# A nanobody against a Sphingobacterium phosphopantetheine-binding protein

An alanine in one of the target's helices is the most distinctive residue of this site: its side chain is only a methyl group, yet several aromatic residues of the starting nanobody gathered around it. The target is a phosphopantetheine-binding protein from Sphingobacterium sp. ML3W, possibly a single domain of it. All structures and outcomes here are computed predictions, with no measured affinity behind them.

Target sequence: MPDPDEGLLGTGTEYVGARNAVESLLVLIWEEVLGRSGIGIHDNFFDLGGNSLKAMELSLLVRKKIDAKIDLRKLFLHADIESLAAEIDHALWFGKADNVKTDDENKTYISV

Starting nanobody: EVQLVESGGGLVQAGGSLRLSCVASGISFLSPLAAWYRQPPGNERDWVATISDDMTSYADSVKGRFTVSRDNAKNTLYLQMNSLEPEDTATYYCWDGRRRIWGQGTLVTVSS

Modelled complex:
């Protein structure tokens, strides 16, 4: 399949590099899947040449590298590394947790 | 139960080198994804370096001076720090990606 959309480079998004381990892993994975370098955490996966097949490949690599499942529907809504890393942190900590009562560093409680 | 124990910190002159180690106990190996962070005095914890299998990534401030590696036979993560600068003074923490746990930290002080 073609790689003709090099014109999507520099989509106007300000470059911000990875700030934590999950973000840095996602940069590495995106570079592999998209075949390019210089990916910032605010760049849009689809603006960089991503598509549904590449999104599935991304999902498999994330599952393999950090045992995390990506919700592909959320990727299509917020298609940047910062958002995906935040989703991964939530999924790993809470399972499929949507319980948002977590404080910062203290012990977050889940009463049953 | 898994615990991470960092070691190798200490006082070193600017321009010097240190090698930090992080040993995981309670399991036979670290996760494929592991990282080093550091917390300078009075500041927030900053990402330093990531290793995922054989791939590595570094914060710009340490690139070219620091090298992350692992020895799976010893269940140990390493951070080789060369050309140390006073700005590298911090408590260094290792982090395990699958378990999302931190070590207790090892203090590195770089003097002028």
């Amino acid at each position: 399949m073609p790689d003709p959309d090099e014109g999507l480079l520099g989509t106007g998004t300000e470059y911000v590099g990875a700030r934590n381990a999950v973000e840095s892993l996602l940069v590495l994975i995106w570079e592999e899947v998209l075949g390019r370098s210089g990916i910032g955490i605010h760049d849009n996966f689809f603006d960089l040449g991503g598509n549904s097949l590449k999104a599935m490949e991304l999902s498999l690599l994330v599952r393999k590298k950090i045992d995390a499942k990506i919700d592909l529907r959320k990727l299509f809504l917020h298609a940047d590394i910062e958002s995906l890393a935040a989703e991964i942190d939530h999924a790993l900590w809470f399972g499929k947790a949507d319980n948002v009562k977590t404080d910062d560093e203290n012990k977050t409680y889940i009463s049953v | 139960e898994v615990q991470l124990v960092e070691s190798g910190g200490g006082l070193v002159q600017a321009g010097g080198s240190l090698r930090l180690s992080c040993v995981a106990s309670g399991i036979s190996f670290l996760s494929p994804l592991a990282a080093w962070y550091r917390q300078p005095p009075g500041n927030e914890r900053d990402w330093v370096a990531t290793i995922s299998d054989d791939m590595t990534s570094y914060a710009d401030s340490v690139k070219g001076r620091f090298t992350v590696s692992r020895d799976n036979a010893k269940n140990t993560l390493y951070l080789q720090m060369n050309s140390l600068e006073p700005e590298d003074t911090a408590t260094y923490y290792c982090w395990d990606g699958r378990r999302r746990i931190w070590g207790q930290g090892t203090l590195v002080t770089v003097s002028s």

Numbering is sequential along each chain, with no antibody scheme applied. The alanine is target A21, which met binder Y37, W47 and W95. Binder L33 lay against target L25 and I66, and binder D53, R98 and R100 formed salt bridges with target K65, D67 and D89, respectively. Every mutation below was made in the binder.

## The helix face from A21 to L28

In the first step, applying T50→I/M55→L sent predicted binding sharply down. In CDR2, T50 had hydrogen-bonded to target S24, whereas isoleucine, which has no hydroxyl, leaned on A21 and L25. Position 55 kept its contact with target L28. The pose shifted and binder W95 left A21, so the new hydrophobic contacts may have come at the cost of the original fit. The starting design remained the current lead.

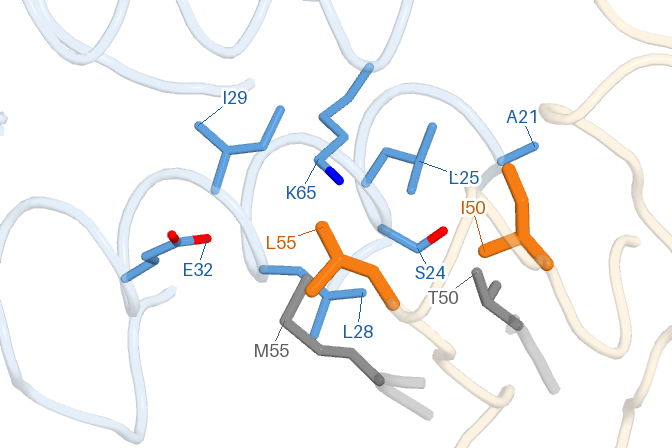
T50→I/M55→L near target A21, S24, L25 and L28, with old side chains in gray, new ones in orange and target residues in blue. Each close-up shows one of several predicted models, with close polar atoms joined by dashes; some don't hold up in repeat predictions, and the text doesn't count them.

With L33→F/S57→L included, the binder was predicted to outbind the current lead. In CDR1, phenylalanine kept the leucine's contacts with target L25 and I66 and also reached A21. In CDR2, S57 had only grazed target S24 and L28, while leucine settled against both and against V27. Either mutation could have helped by covering more nonpolar surface, and both were carried forward.

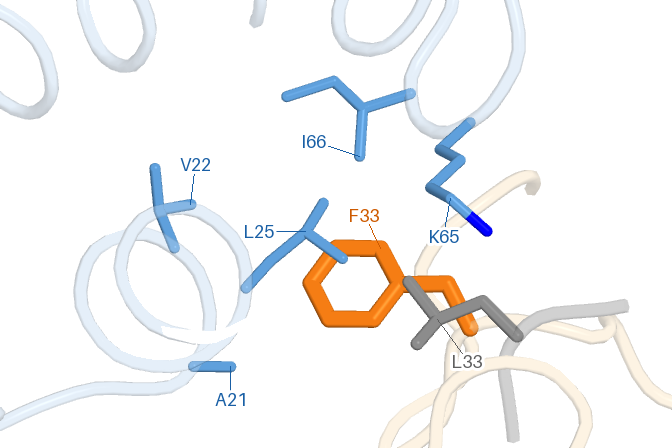
L33→F beside target A21, L25 and I66.

Taken together, F33→R/R100→D appeared to disfavor binding strongly in the model. R33 hydrogen-bonded to the backbone of target K65 and formed a salt bridge with D67, but gave up A21. In CDR3, R100 had rested on target L92 and K96, and aspartate found no lasting partner. The pose moved, and the new polar bonds apparently could not make up for what was lost.

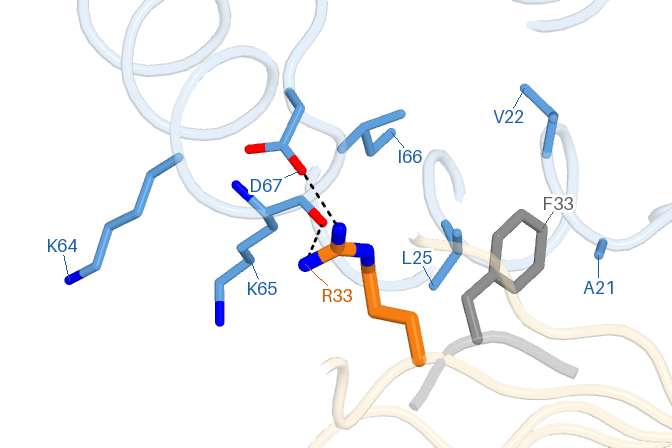
F33→R among target A21, L25, K65, I66 and D67.

When F33→W/R99→Q was applied, predicted binding stayed about flat. Tryptophan kept the phenylalanine's contacts, added target V22 and hydrogen-bonded to the A21 backbone. Position 99 in CDR3, previously without a steady partner, made a backbone hydrogen bond to target K96, but binder W47 lost A21. There seemed to be room for a larger ring at 33, with no net benefit in this pairing, and neither mutation was kept.

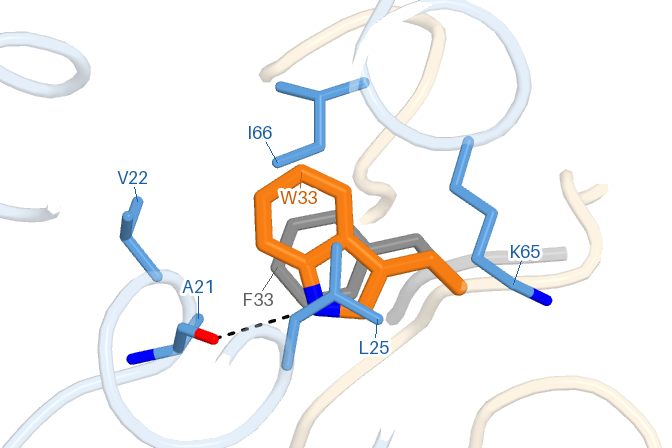
F33→W beside target A21, V22, L25 and I66.

## The flanks at E31 and L92

Carrying M55→R/R98→K, the binder was expected to bind better than the current lead. Arginine preserved the methionine's contact with target L28 and added a salt bridge to E31, a natural match for a long hydrocarbon stem with a charged tip. In CDR3, R98 had been only brushing target D67, and lysine lightly touched K64, K65 and D67. The E31 bridge was the more visible gain, although the mutations were not separated. Both were kept.

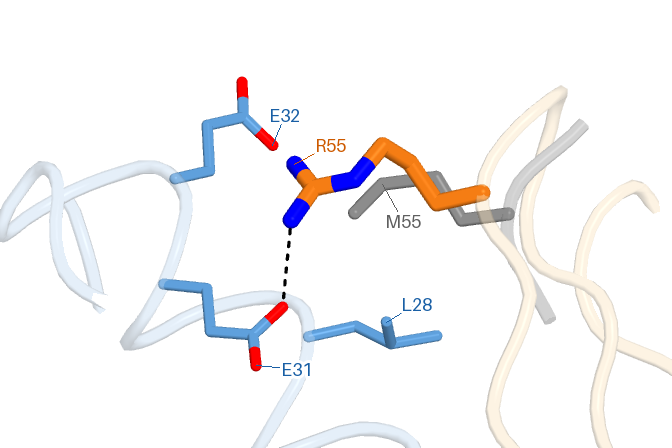
M55→R next to target L28, E31 and E32.

As a pair, A34→M/R100→Q appeared to favor binding in the prediction. Position 34 in CDR1 had no steady target contact before or after, and glutamine lay on target L92 as arginine had. The gains came elsewhere: binder P32 and K98 closed onto target K65, and K98 hydrogen-bonded to the K64 backbone. The mutated residues' own contacts did not explain this, though an indirect adjustment of the loops could. This design became the current lead.

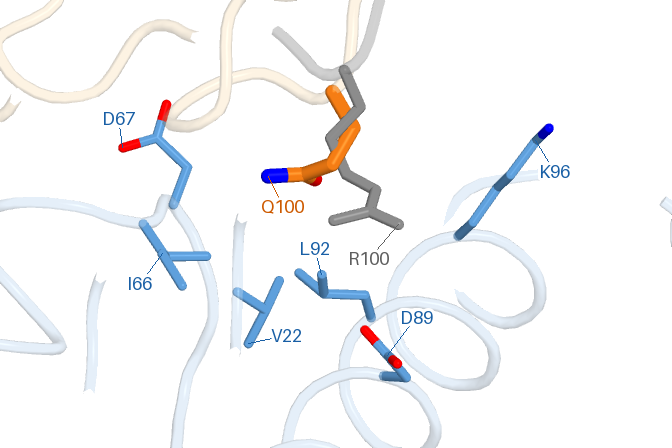
R100→Q with target D89, L92 and K96.

## Around K65, I66 and D67

Applying D53→Y/G97→L drove predicted binding far down. In CDR2, tyrosine lost the salt bridge between D53 and target K65 and gained nothing. In CDR3, G97 had just skimmed target K65 and I66, whereas leucine pressed against A21, V22, I66 and L92. Binder F33 lost A21 and I66, and P32 lost K65, which suggests that the leucine displaced useful contacts in making its own.

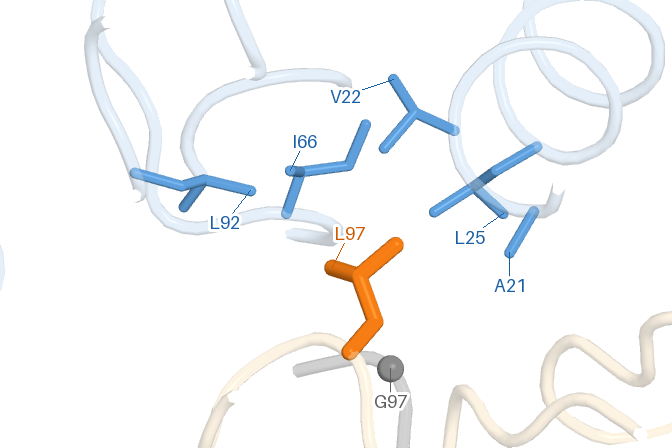
G97→L among target A21, V22, I66 and L92.

With D53→E/R55→N, the binder was predicted to underperform the current lead. Glutamate kept the bridge to target K65 and added K64, while asparagine stayed on L28 but lost the bridge to E31. Binder K98 also lost its backbone hydrogen bond and salt bridge with target D67. Keeping an acid at 53 was not enough to offset these changes.

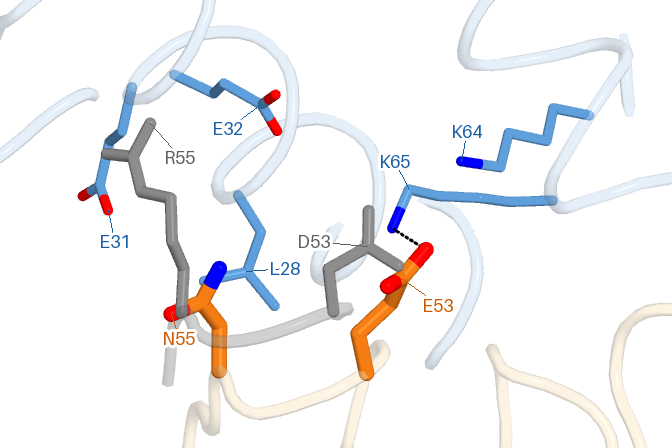
D53→E/R55→N with target L28, E31, K64 and K65.

In combination, F33→V/Q100→F appeared to weaken modelled binding. Valine still touched target L25, K65 and I66 but was apparently too short to reach A21. Phenylalanine at 100 traded target L92 for K96. Binder K98 also came away from K65 and I66 and lost its backbone bond to D67, so the losses extended beyond the mutated positions.

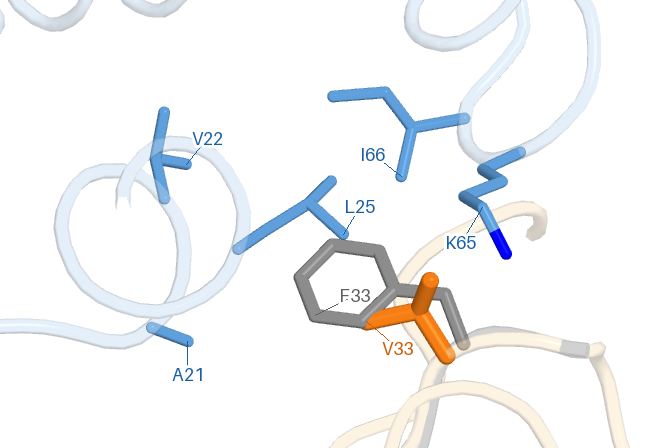
F33→V beside target A21, L25, K65 and I66.

Once P32→F/D53→G was applied, predicted binding went down. The CDR1 proline had lain against target K65 and the aspartate had paired with its charge, and neither replacement held any steady contact. K98 loosened as in the previous step. Binder R55 gained a salt bridge to target E32 and a hydrogen bond to the L28 backbone, but these did not seem to compensate for the losses around K65.

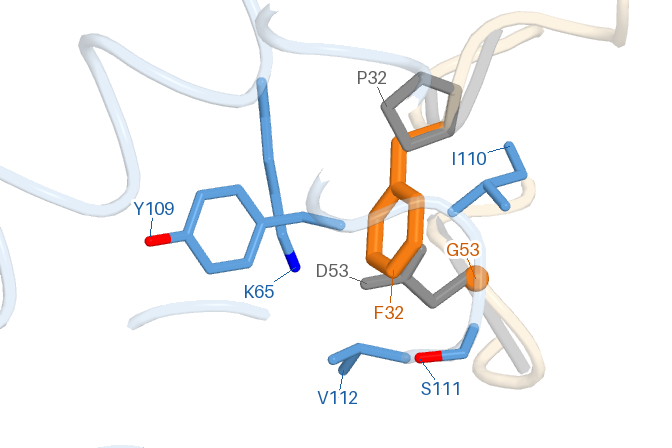
P32→F/D53→G with target K65 and Y109 to V112, the old binder laid onto the new pose.

A binder with G97→D/K98→R was expected to fall short of the current lead. K98 had lain along target K65, I66 and D67, hydrogen-bonding to the K64 and D67 backbones and forming a salt bridge with D67. Arginine, despite the same charge, only grazed I66 and D67. Aspartate at 97 sat loosely by nonpolar V22, I66 and L92, poor company for a carboxylate. Binder P32 and F33 lost K65, and W95 lost A21.

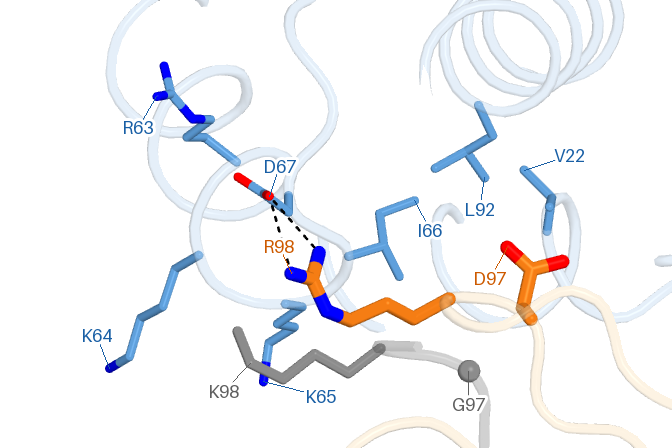
G97→D/K98→R near target V22, K64, K65, I66, D67 and L92.

Together, G97→T/K98→L appeared to disfavor binding in the model. Leucine retained only target I66 from the lysine's network, and threonine made slight contact with A21, V22 and L92. Binder P32 and F33 again lost K65. Because this step and the previous one each changed both positions, the cost of losing the lysine could not be separated from that of replacing the glycine.

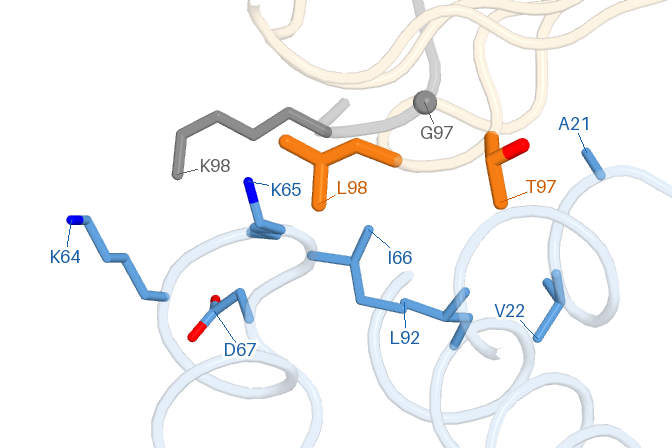
G97→T/K98→L near target A21, V22, K65, I66, D67 and L92.

## Between the helix face and K65

Applying F33→I/S52→R lowered predicted binding greatly, and the model could not place the binder with confidence. In the current lead, F33 spanned target A21, L25, K65 and I66, and S52 in CDR2 hydrogen-bonded to K65. A bulky positive residue beside that lysine could plausibly be repelled, but there were no reliable new contacts to check this against.

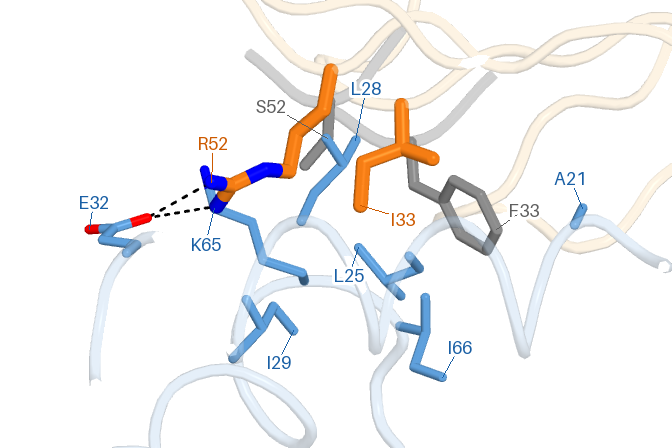
F33→I/S52→R with target A21, L25, E32, K65 and I66.

With F33→V/T50→N included, the binder was predicted to trail the current lead by a wide margin. Valine again missed target A21. Asparagine kept the hydrogen bond to S24 and added contact with A21, including a bond to its backbone, yet binder K98 lost K65 and its polar links to D67. The drop exceeded that of the earlier valine step, hinting that position 50 needed threonine's compact shape as well as a hydrogen bond, though the accompanying mutations differed.

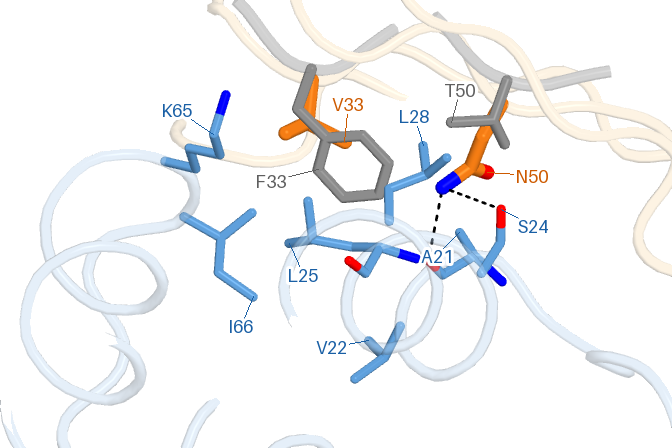
F33→V/T50→N along target A21, S24, L25 and I66.

As a pair, A35→E/R55→N appeared highly unfavorable for predicted binding and left no trustworthy pose. A35 in CDR1 had sat at the edge of contact with target A21, and R55 had held L28 and E31. Since R55→N had been part of a milder decline earlier, a charge forced in near A21 was a reasonable but unconfirmed suspect.

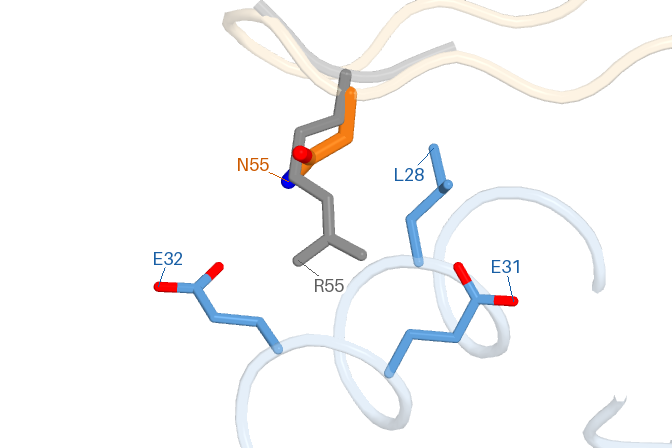
R55→N next to target L28, E31 and E32.

When D53→I/G97→S was applied, computed binding fell steeply. Isoleucine could not replace the salt bridge to target K65 and made no steady contact. Serine hydrogen-bonded to the K65 backbone, where glycine had only brushed the residue. However, the pose shifted, binder P32 and S52 let go of K65, and K98 lost its bond to the K64 backbone.

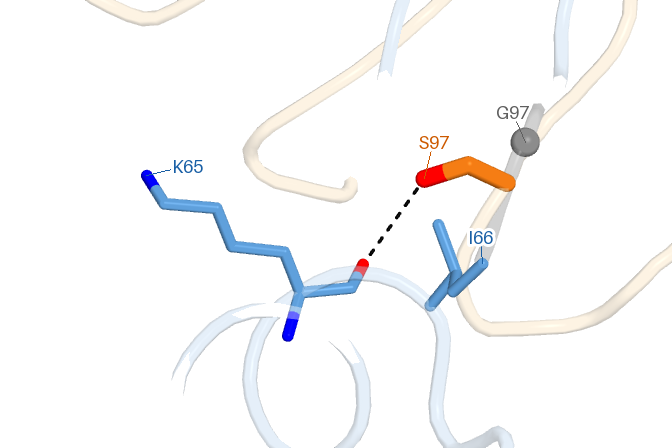
G97→S beside target K65 and I66.

Carrying F33→Y/T50→K, the binder was expected to do far worse than the current lead, and its placement was uncertain. The mutations replaced the ring on target A21, L25, K65 and I66 and the threonine bonded to S24. Tryptophan had been tolerated at 33, so the long, charged lysine was perhaps the likelier problem, but the tyrosine hydroxyl could not be ruled out.

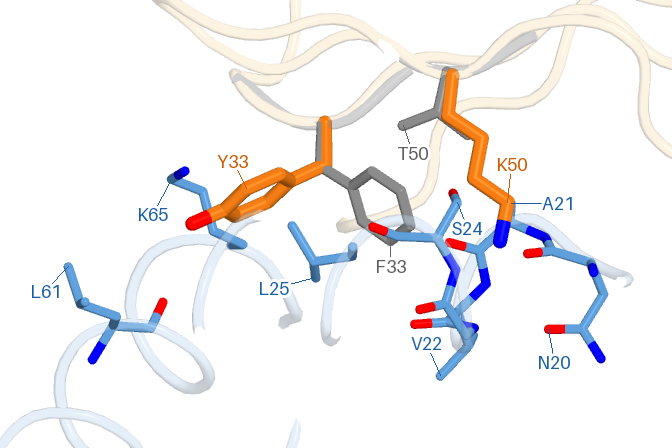
F33→Y/T50→K with target A21, S24, L25 and K65, the variant laid onto the earlier design's pose.

## The assembled interface

The best design overall came from the sixth step and carried L33→F/A34→M/M55→R/S57→L/R98→K/R100→Q. It was predicted to bind far better than the starting nanobody, with a confidently modelled interface.

Final nanobody: EVQLVESGGGLVQAGGSLRLSCVASGISFLSPFMAWYRQPPGNERDWVATISDDRTLYADSVKGRFTVSRDNAKNTLYLQMNSLEPEDTATYYCWDGKRQIWGQGTLVTVSS

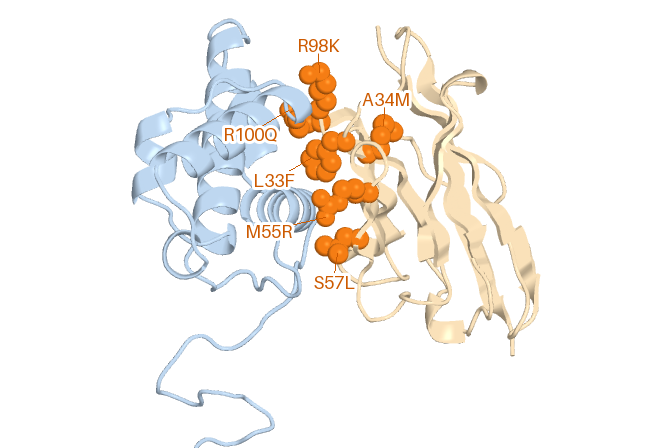
The whole final complex, with the target in pale blue, the binder in pale orange and side chains that differ from the start as orange spheres.

The predictions favored aromatic and aliphatic cover on the target's helix face. Binder Y37, W47 and W95, never mutated, surrounded target A21, and phenylalanine at 33 linked it to L25 and I66, with tryptophan a possible alternative. Leucine at 57 covered target V27 and L28, and a compact threonine at 50 bonded to S24.

Around that core, the predictions favored well-placed polar partners: binder P32, S52 and D53 around target K65, lysine at 98 along K64 to D67, and arginine at 55 across L28 to E31. Glutamine at 100 rested on target L92, and arrived together with M34, which made no steady contact.

The changes to avoid, on these predictions, were short or charged side chains at 33, larger ones at 50, loss of D53 or R55, and any side chain at G97. Each was tried only alongside another mutation, so these cautions remain inferences. New contacts repeatedly failed to improve predicted binding when they came at the expense of the existing hold on target A21 or K65 to D67.